Researcher: The target is a legume lectin domain-containing protein from Alicyclobacillus.

Target sequence: MGYYNAMAILFHLSPGSPVSIWFDNSGFIATYFQFANDHQAAFSGGGLDGGLTYINISDLRAIKVGH

Starting minibinder: SEMVYFFFDFDPERPEEEALEKARIALREEGIDPDLVELKKIDEEDNDGSYRAVYISYVEFDGELYRIIVTVMINKNNDDYNVIVVRIRKLPLN

This is the structural model for those sequences.
Amino acid sequence: MGYYNAMAILFHLSPGSPVSIWFDNSGFIATYFQFANDHQAAFSGGGLDGGLTYINISDLRAIKVGH
Amino acid sequence: SEMVYFFFDFDPERPEEEALEKARIALREEGIDPDLVELKKIDEEDNDGSYRAVYISYVEFDGELYRIIVTVMINKNNDDYNVIVVRIRKLPLN
């Protein structure tokens, strides 16, 4: 479950940073990081909705920094 | 340089196989032929509480030269810290 590594990566990102994320069976989705707390990270735009999409950090399987 | 971090779906007992699989996934995401990667282990550290291995590959694709470095990091006491990192860097030709 790499929860702590995912948190460490997200907490070093600035709001609006381009990322590609993989959760569940999604494959990589290019989007933008907005913010995170201890439980969830919020992303918007790109291959996700223009509004905020909240994803449990524990459900992130992979993160690519950038697109 | 591109950095891809994988937190799930790897067997810590098979670091070389997992490193190759994750390198292939990362190359595919970058639009580089994943079949071109051939990893060579260049570092390994096996301690009481942790394991780390580093692999390298050079790939020529579509007129560009890429260096791929894969780092496998295993925490033997808490798998919440396990990660495989694939770093892809396009090397200058001149």

Modeller: All the structures and binding outcomes here are computed predictions, and none has been measured.

Researcher: Binder Asp79, in a loop, only grazes target Met1 and Gly2. I'd welcome your opinion on whether Asp79 to Ser pushes predicted affinity up or down.

Modeller: Neither direction, it seems. Ser79 makes a backbone hydrogen bond with target Gly2, which needs no particular side chain. The starting design remains the reference, the best so far, on which each variant is built.

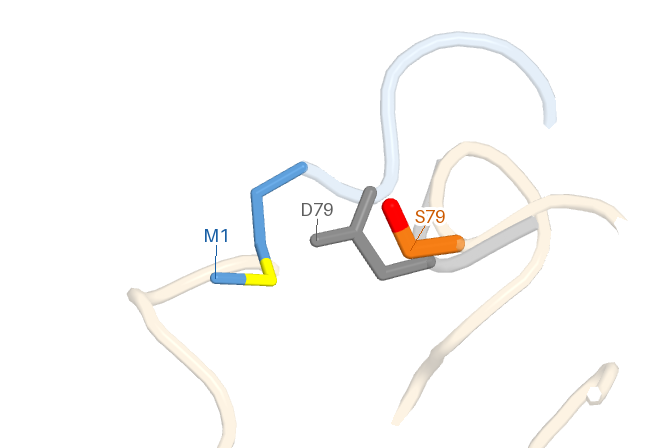
Binder Asp79 to Ser, with the old side chain gray, the new one orange and target Met1 blue. Only one of the repeated predictions is pictured each time, with dashes for its possible hydrogen bonds; the text follows the consensus of the predictions, so the two can differ.

Researcher: In the binder's first strand, Met3 pairs backbones with target Val65, and Val4 rests against target Phe28 and Lys64. Glu29, in the binder's first helix, also meets Phe28. Would Met3 to Trp, Val4 to Leu and Glu29 to Trp together hurt the predicted grip?

Modeller: Yes, predicted binding weakens greatly, and no reliable pose emerges. The larger side chains may crowd the interface, but none can be singled out.

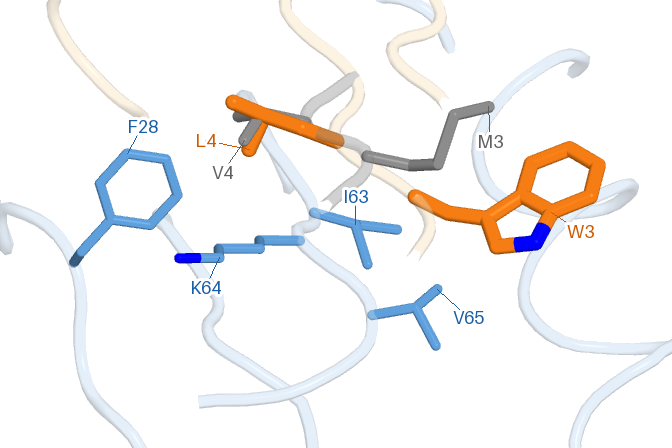
Val4 to Leu and Met3 to Trp, with target Phe28, Lys64 and Val65.

Researcher: Binder Phe6 lies against target Phe28 and Ala62. From the binder's helix, Ile25 brushes target Trp22 and Phe28, and Glu29 contacts Phe28. Is combining Phe6 to Arg, Ile25 to Leu and Glu29 to Lys harmful or helpful?

Modeller: Very harmful, by prediction, leaving the binder's placement uncertain. Positive charges may suit this largely nonpolar patch poorly, though the mutations aren't separated.

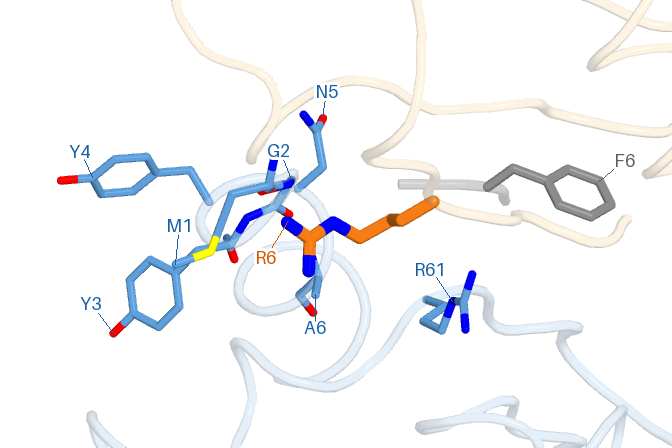
Phe6 to Arg, laid onto the earlier pose, with target Met1 through Ala6 and Arg61.

Researcher: In the binder's loops, Asp9 forms a salt bridge with target Arg61, Asn78 skims target Tyr4, and Asn82 skims target Gly2 and Asn5. Do Asp9 to Tyr, Asn78 to Asp and Asn82 to Asp push predicted affinity up or down?

Modeller: Up, and this becomes the reference. Tyr9 lies against target Met1 and Arg61 and pairs backbones with Arg61. Asp82 gains a backbone hydrogen bond to target Gly2, while Asp78 stays marginal. The strand pairing slides, so binder Tyr5 and Phe7 now bond to target Val65 and Ile63. No single mutation can take the credit.

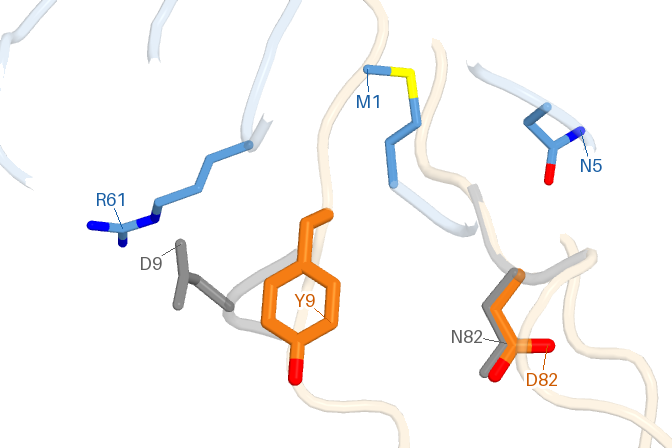
Asp9 to Tyr and Asn82 to Asp, with the old binder laid onto the new pose beside target Met1, Asn5 and Arg61.

Researcher: Binder Met3 now just grazes target Gly66. Would Met3 to Phe hurt the modelled grip?

Modeller: Yes, predicted binding falls sharply, with no dependable pose. A rigid ring may fit worse than flexible methionine, but so slight a contact doesn't explain the loss.

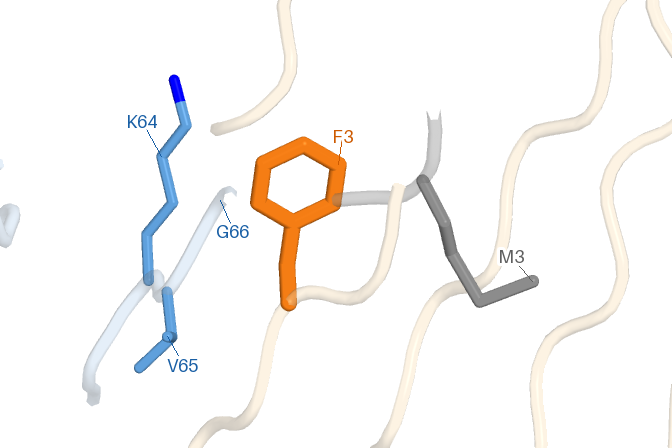
Met3 to Phe, laid onto the earlier pose, with target Lys64, Val65 and Gly66.

Researcher: At that same spot by target Gly66, is Met3 to Asn harmful or helpful?

Modeller: Very harmful, the prediction suggests, and the complex is again unresolved. Since both an aromatic and a small polar residue fail, methionine's flexible, nonpolar chain may matter.

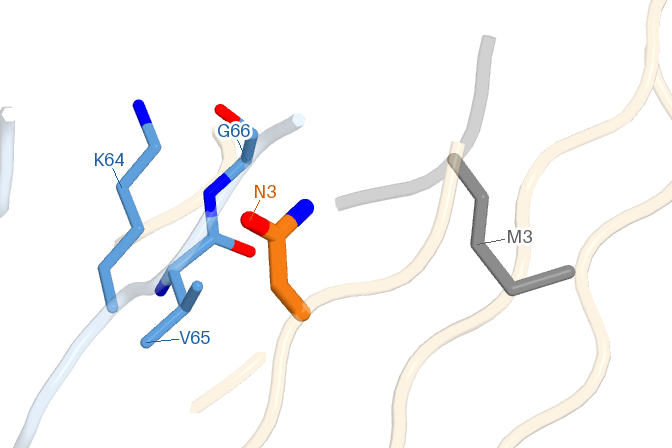
Met3 to Asn, laid onto the earlier pose, with target Lys64, Val65 and Gly66.

Researcher: Binder Phe7 touches target Ile9 and pairs backbones with target Ile63. What's your view on whether Phe7 to Lys moves predicted affinity up or down?

Modeller: Far down, without a trustworthy pose. Lysine could keep the backbone bond, so the likelier trouble is trading a nonpolar ring for a charge beside isoleucine.

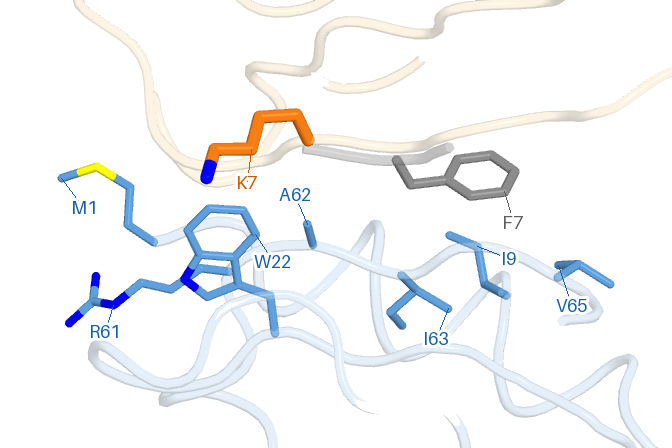
Phe7 to Lys, with target Ile9, Trp22 and Ile63.

Researcher: Glu30, on the binder's helix, forms a salt bridge with target Lys64. Would Glu30 to Arg loosen the predicted hold?

Modeller: Yes, binding is expected to weaken. Arg30 finds no lasting contact, probably because it repels the lysine. Binder Glu2 takes over the salt bridge, but the reference's backbone bonds to target Val65 and Ile63 are lost.

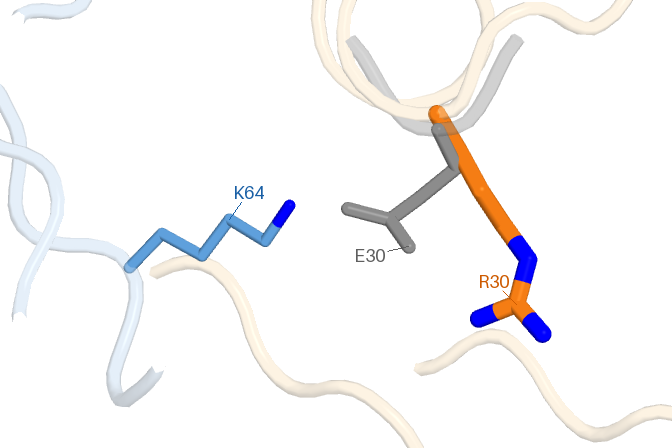
Glu30 to Arg, with target Lys64.

Researcher: Binder Tyr81, in a loop, leans on target Tyr4. Is Tyr81 to Asn harmful or helpful?

Modeller: Severely harmful in the prediction, with no clear binding arrangement. Asparagine probably cannot replace the broad ring surface meeting that target helix.

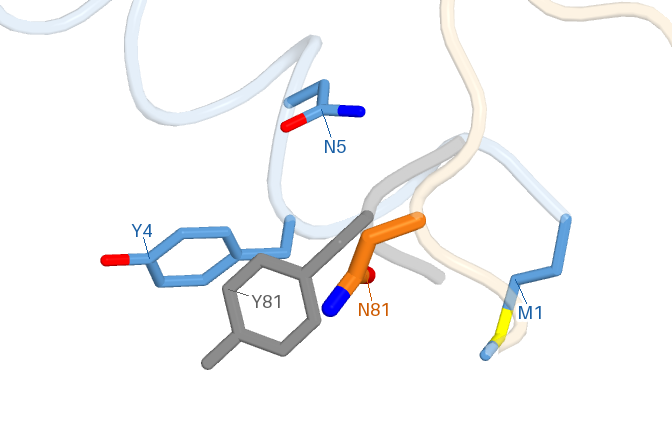
Tyr81 to Asn, with target Met1, Tyr4 and Asn5.

Researcher: Binder Glu29 sits against target Phe28. Does Glu29 to Ile send predicted affinity up or down?

Modeller: Down, by a lot. Ile29 still meets Phe28, but the pose shifts: binder Phe6 leaves that ring for target Ile9, and binder Tyr5 loses its backbone bond to target Val65. A branched side chain may sit awkwardly in this helix, despite being more hydrophobic.

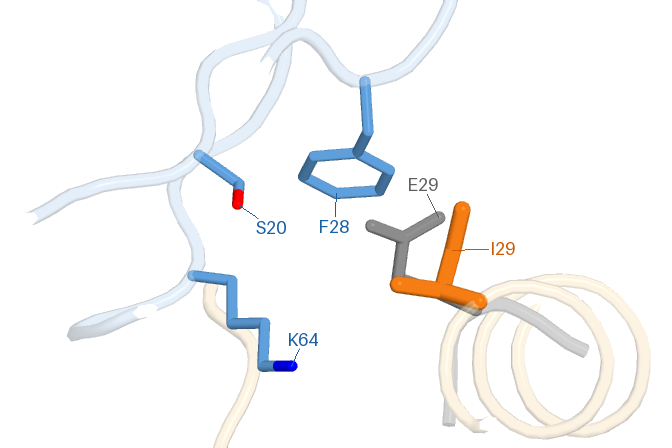
Glu29 to Ile, with target Ser20, Phe28 and Lys64.

Researcher: Binder Phe6 contacts target Phe28 and Lys64, binder Phe7 meets target Ile9 and Ile63, and binder Tyr9 meets target Met1 and Arg61. Would Phe6 to Asp, Phe7 to Tyr and Tyr9 to Phe hurt the computed grip?

Modeller: Yes, predicted binding is much weaker, and no convincing pose appears. Losing a ring beside Phe28 is a plausible cause, but any of the mutations could contribute.

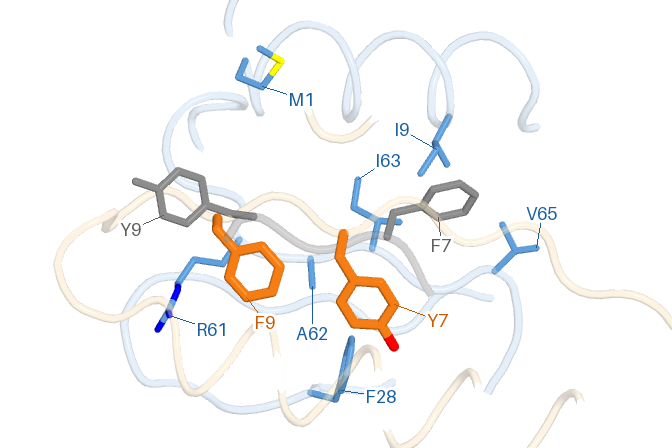
Tyr9 to Phe and Phe7 to Tyr, with target Met1, Ile9, Arg61 and Ile63.

Researcher: Binder Val4 rests against target Lys64. Is Val4 to Ser harmful or helpful?

Modeller: Helpful, by prediction, so Ser4 joins the reference. It has no persistent target contact, which leaves the gain unexplained. Perhaps a small polar residue is easier to accommodate near the lysine.

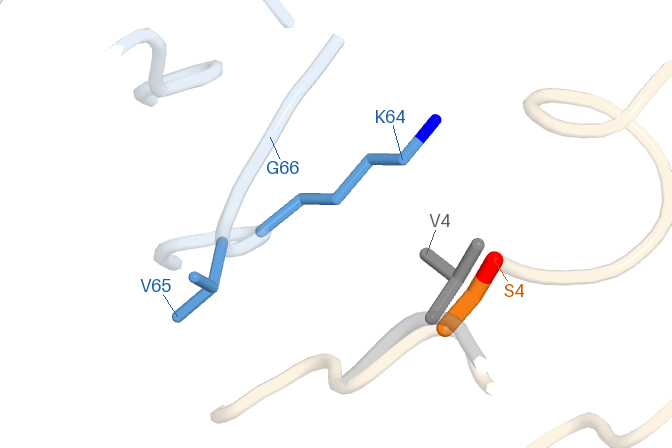
Val4 to Ser, with target Lys64, Val65 and Gly66.

Researcher: Binder Phe8, just past the first strand, touches target Phe28 and Ala62 and pairs backbones with target Met1. Binder Glu30 bridges to target Lys64, and Val83, on another binder strand, meets target Asn5. Do Phe8 to Trp, Glu30 to Gln and Val83 to Leu push predicted affinity up or down?

Modeller: Down. The pose shifts, placing Trp8 among target Ala6, Ile9 and Leu60 through Ile63. Leu83 still meets Asn5, while Gln30 hardly reaches Lys64. Losing the salt bridge may contribute, but that effect isn't isolated.

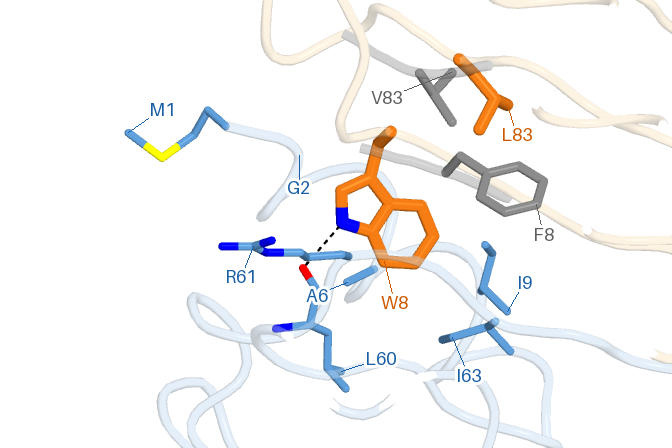
Phe8 to Trp and Val83 to Leu, with target Ala6, Ile9, Leu60 and Ile63.

Researcher: Binder Asp80 nestles against target Tyr3 and Tyr4, bonding backbone to backbone, while binder Tyr81 and Val83 touch target Tyr4 and Asn5, respectively. Would Asp80 to Pro, Tyr81 to Phe and Val83 to Pro hurt the predicted grip?

Modeller: Yes, modelled binding drops steeply, and placement becomes unreliable. Proline restricts the backbone and lacks an amide hydrogen, so it may distort this segment. The missing tyrosine hydroxyl could also matter.

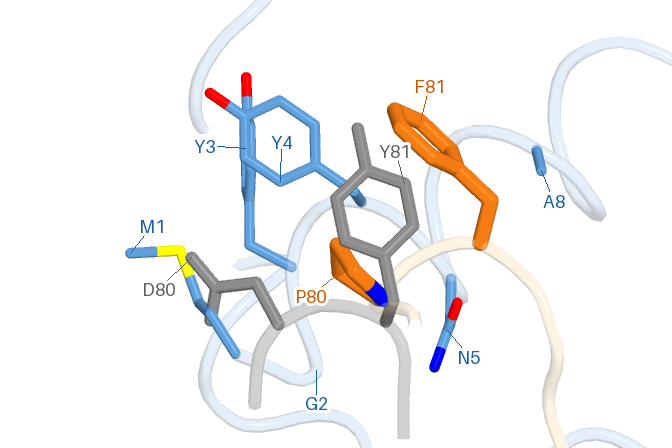
Asp80 to Pro and Tyr81 to Phe, with target Tyr3, Tyr4 and Asn5.

Researcher: Binder Phe6 lies against target Phe28 and Lys64. Is Phe6 to Pro harmful or helpful?

Modeller: Very harmful, apparently, with no settled pose predicted. Proline removes the ring and probably disrupts the strand that pairs with the target.

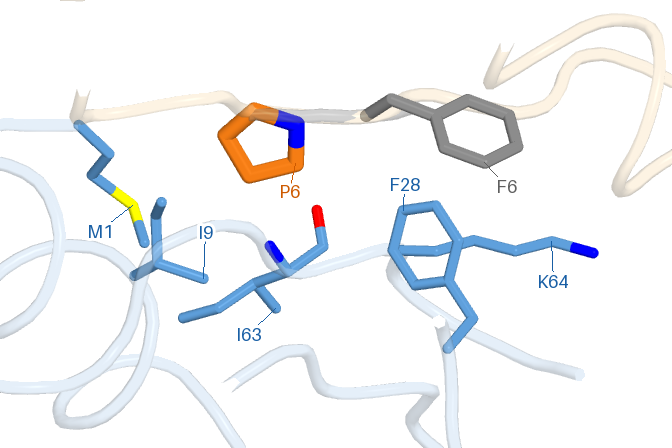
Phe6 to Pro, laid onto the earlier pose, with target Phe28, Ile63 and Lys64.

Researcher: With binder Phe8 contacting target Met1, Phe28 and Ala62, I'd welcome your opinion on whether Phe8 to Trp alone moves predicted affinity up or down.

Modeller: Down. Trp8 again lodges between the target's helix, at Ala6 and Ile9, and its strand, where it pairs backbones with Arg61. Binder Phe6 loses target Phe28 and Lys64. The larger ring may fit imperfectly despite its extensive contact.

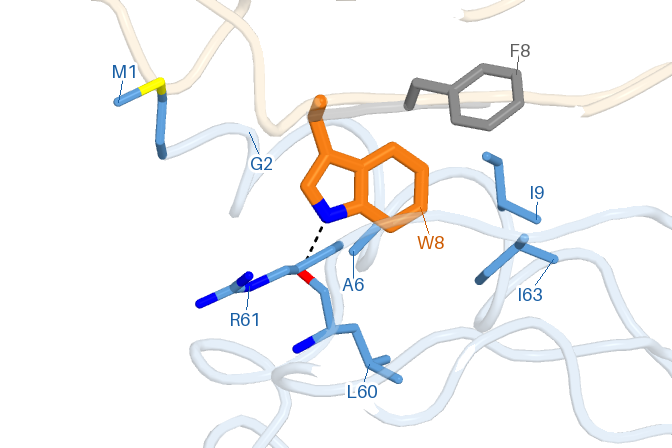
Phe8 to Trp, with target Ala6, Ile9, Arg61 and Ile63.

Researcher: Binder Asp80 holds target Tyr3 and Tyr4 through packing and backbone bonds. Would Asp80 to Ile hurt the modelled grip?

Modeller: Yes, predicted binding weakens. Ile80 keeps the same contacts, so they don't explain it. Aspartate may better support the loop's shape or its exposure to water.

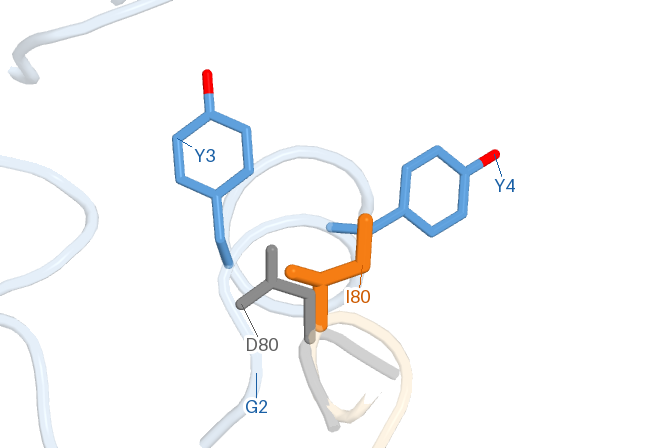
Asp80 to Ile, with target Gly2, Tyr3 and Tyr4.

Researcher: Binder Tyr9 lies against target Met1 and Arg61, sharing a backbone bond with the arginine. Is Tyr9 to Asp harmful or helpful?

Modeller: Helpful, according to the prediction, and it becomes the reference. Asp9 touches both residues and restores the original salt bridge with Arg61. The pose shifts, pairing binder Ser4 with target Val65 and setting binder Tyr5 against target Phe28 and Lys64. Charge pairing probably helps. The earlier gain with Tyr9 may therefore have come from its companion mutations, though Ser4 has since changed the context.

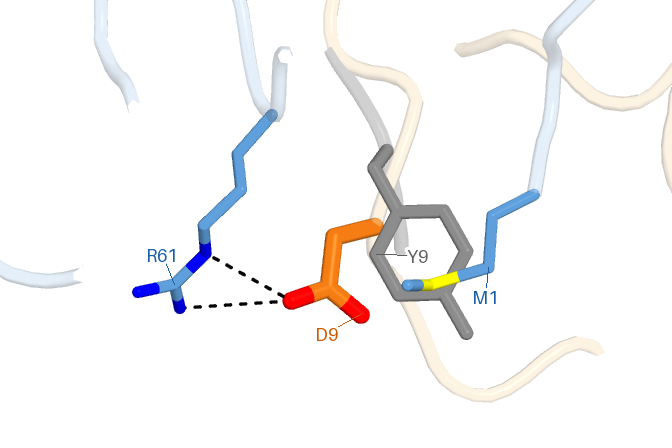
Tyr9 to Asp, with target Met1 and Arg61.

Researcher: Which design is best overall?

Modeller: This one, carrying Val4 to Ser, Asn78 to Asp and Asn82 to Asp. It is predicted to bind far better than the start, with a confidently modelled interface.

Final sequence: SEMSYFFFDFDPERPEEEALEKARIALREEGIDPDLVELKKIDEEDNDGSYRAVYISYVEFDGELYRIIVTVMINKNDDDYDVIVVRIRKLPLN

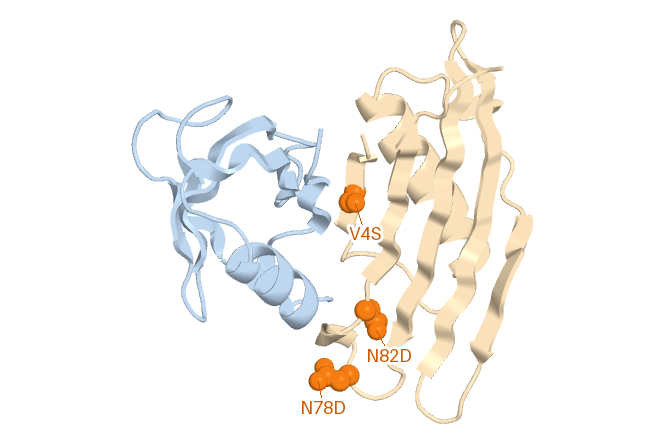
The final complex, with the target pale blue, the binder pale orange and side chains that differ from the start as orange spheres.

Researcher: What does this target want from a binder?

Modeller: The predictions favor a strand whose backbone pairs with target Val65, Ile63 and Arg61, here through binder Ser4, Phe6 and Phe8. Position 4 suits a small polar residue, while aromatics cover the nonpolar surface: binder Tyr5 and Phe7 meet target Phe28, binder Phe6 meets target Ile9, and binder Phe8 sits between the target's helix and strand. Acidic residues at binder positions 9 and 30 complement target Arg61 and Lys64. Binder Asp79, Asp80, Tyr81 and Val83 hold target Met1 through Asn5, with a ring preferred at 81.

The predictions also favor keeping binder Met3 and Glu29. They argue against charge or proline within the aromatic stretch, tryptophan at 8, a positive charge at 30 and isoleucine at 80.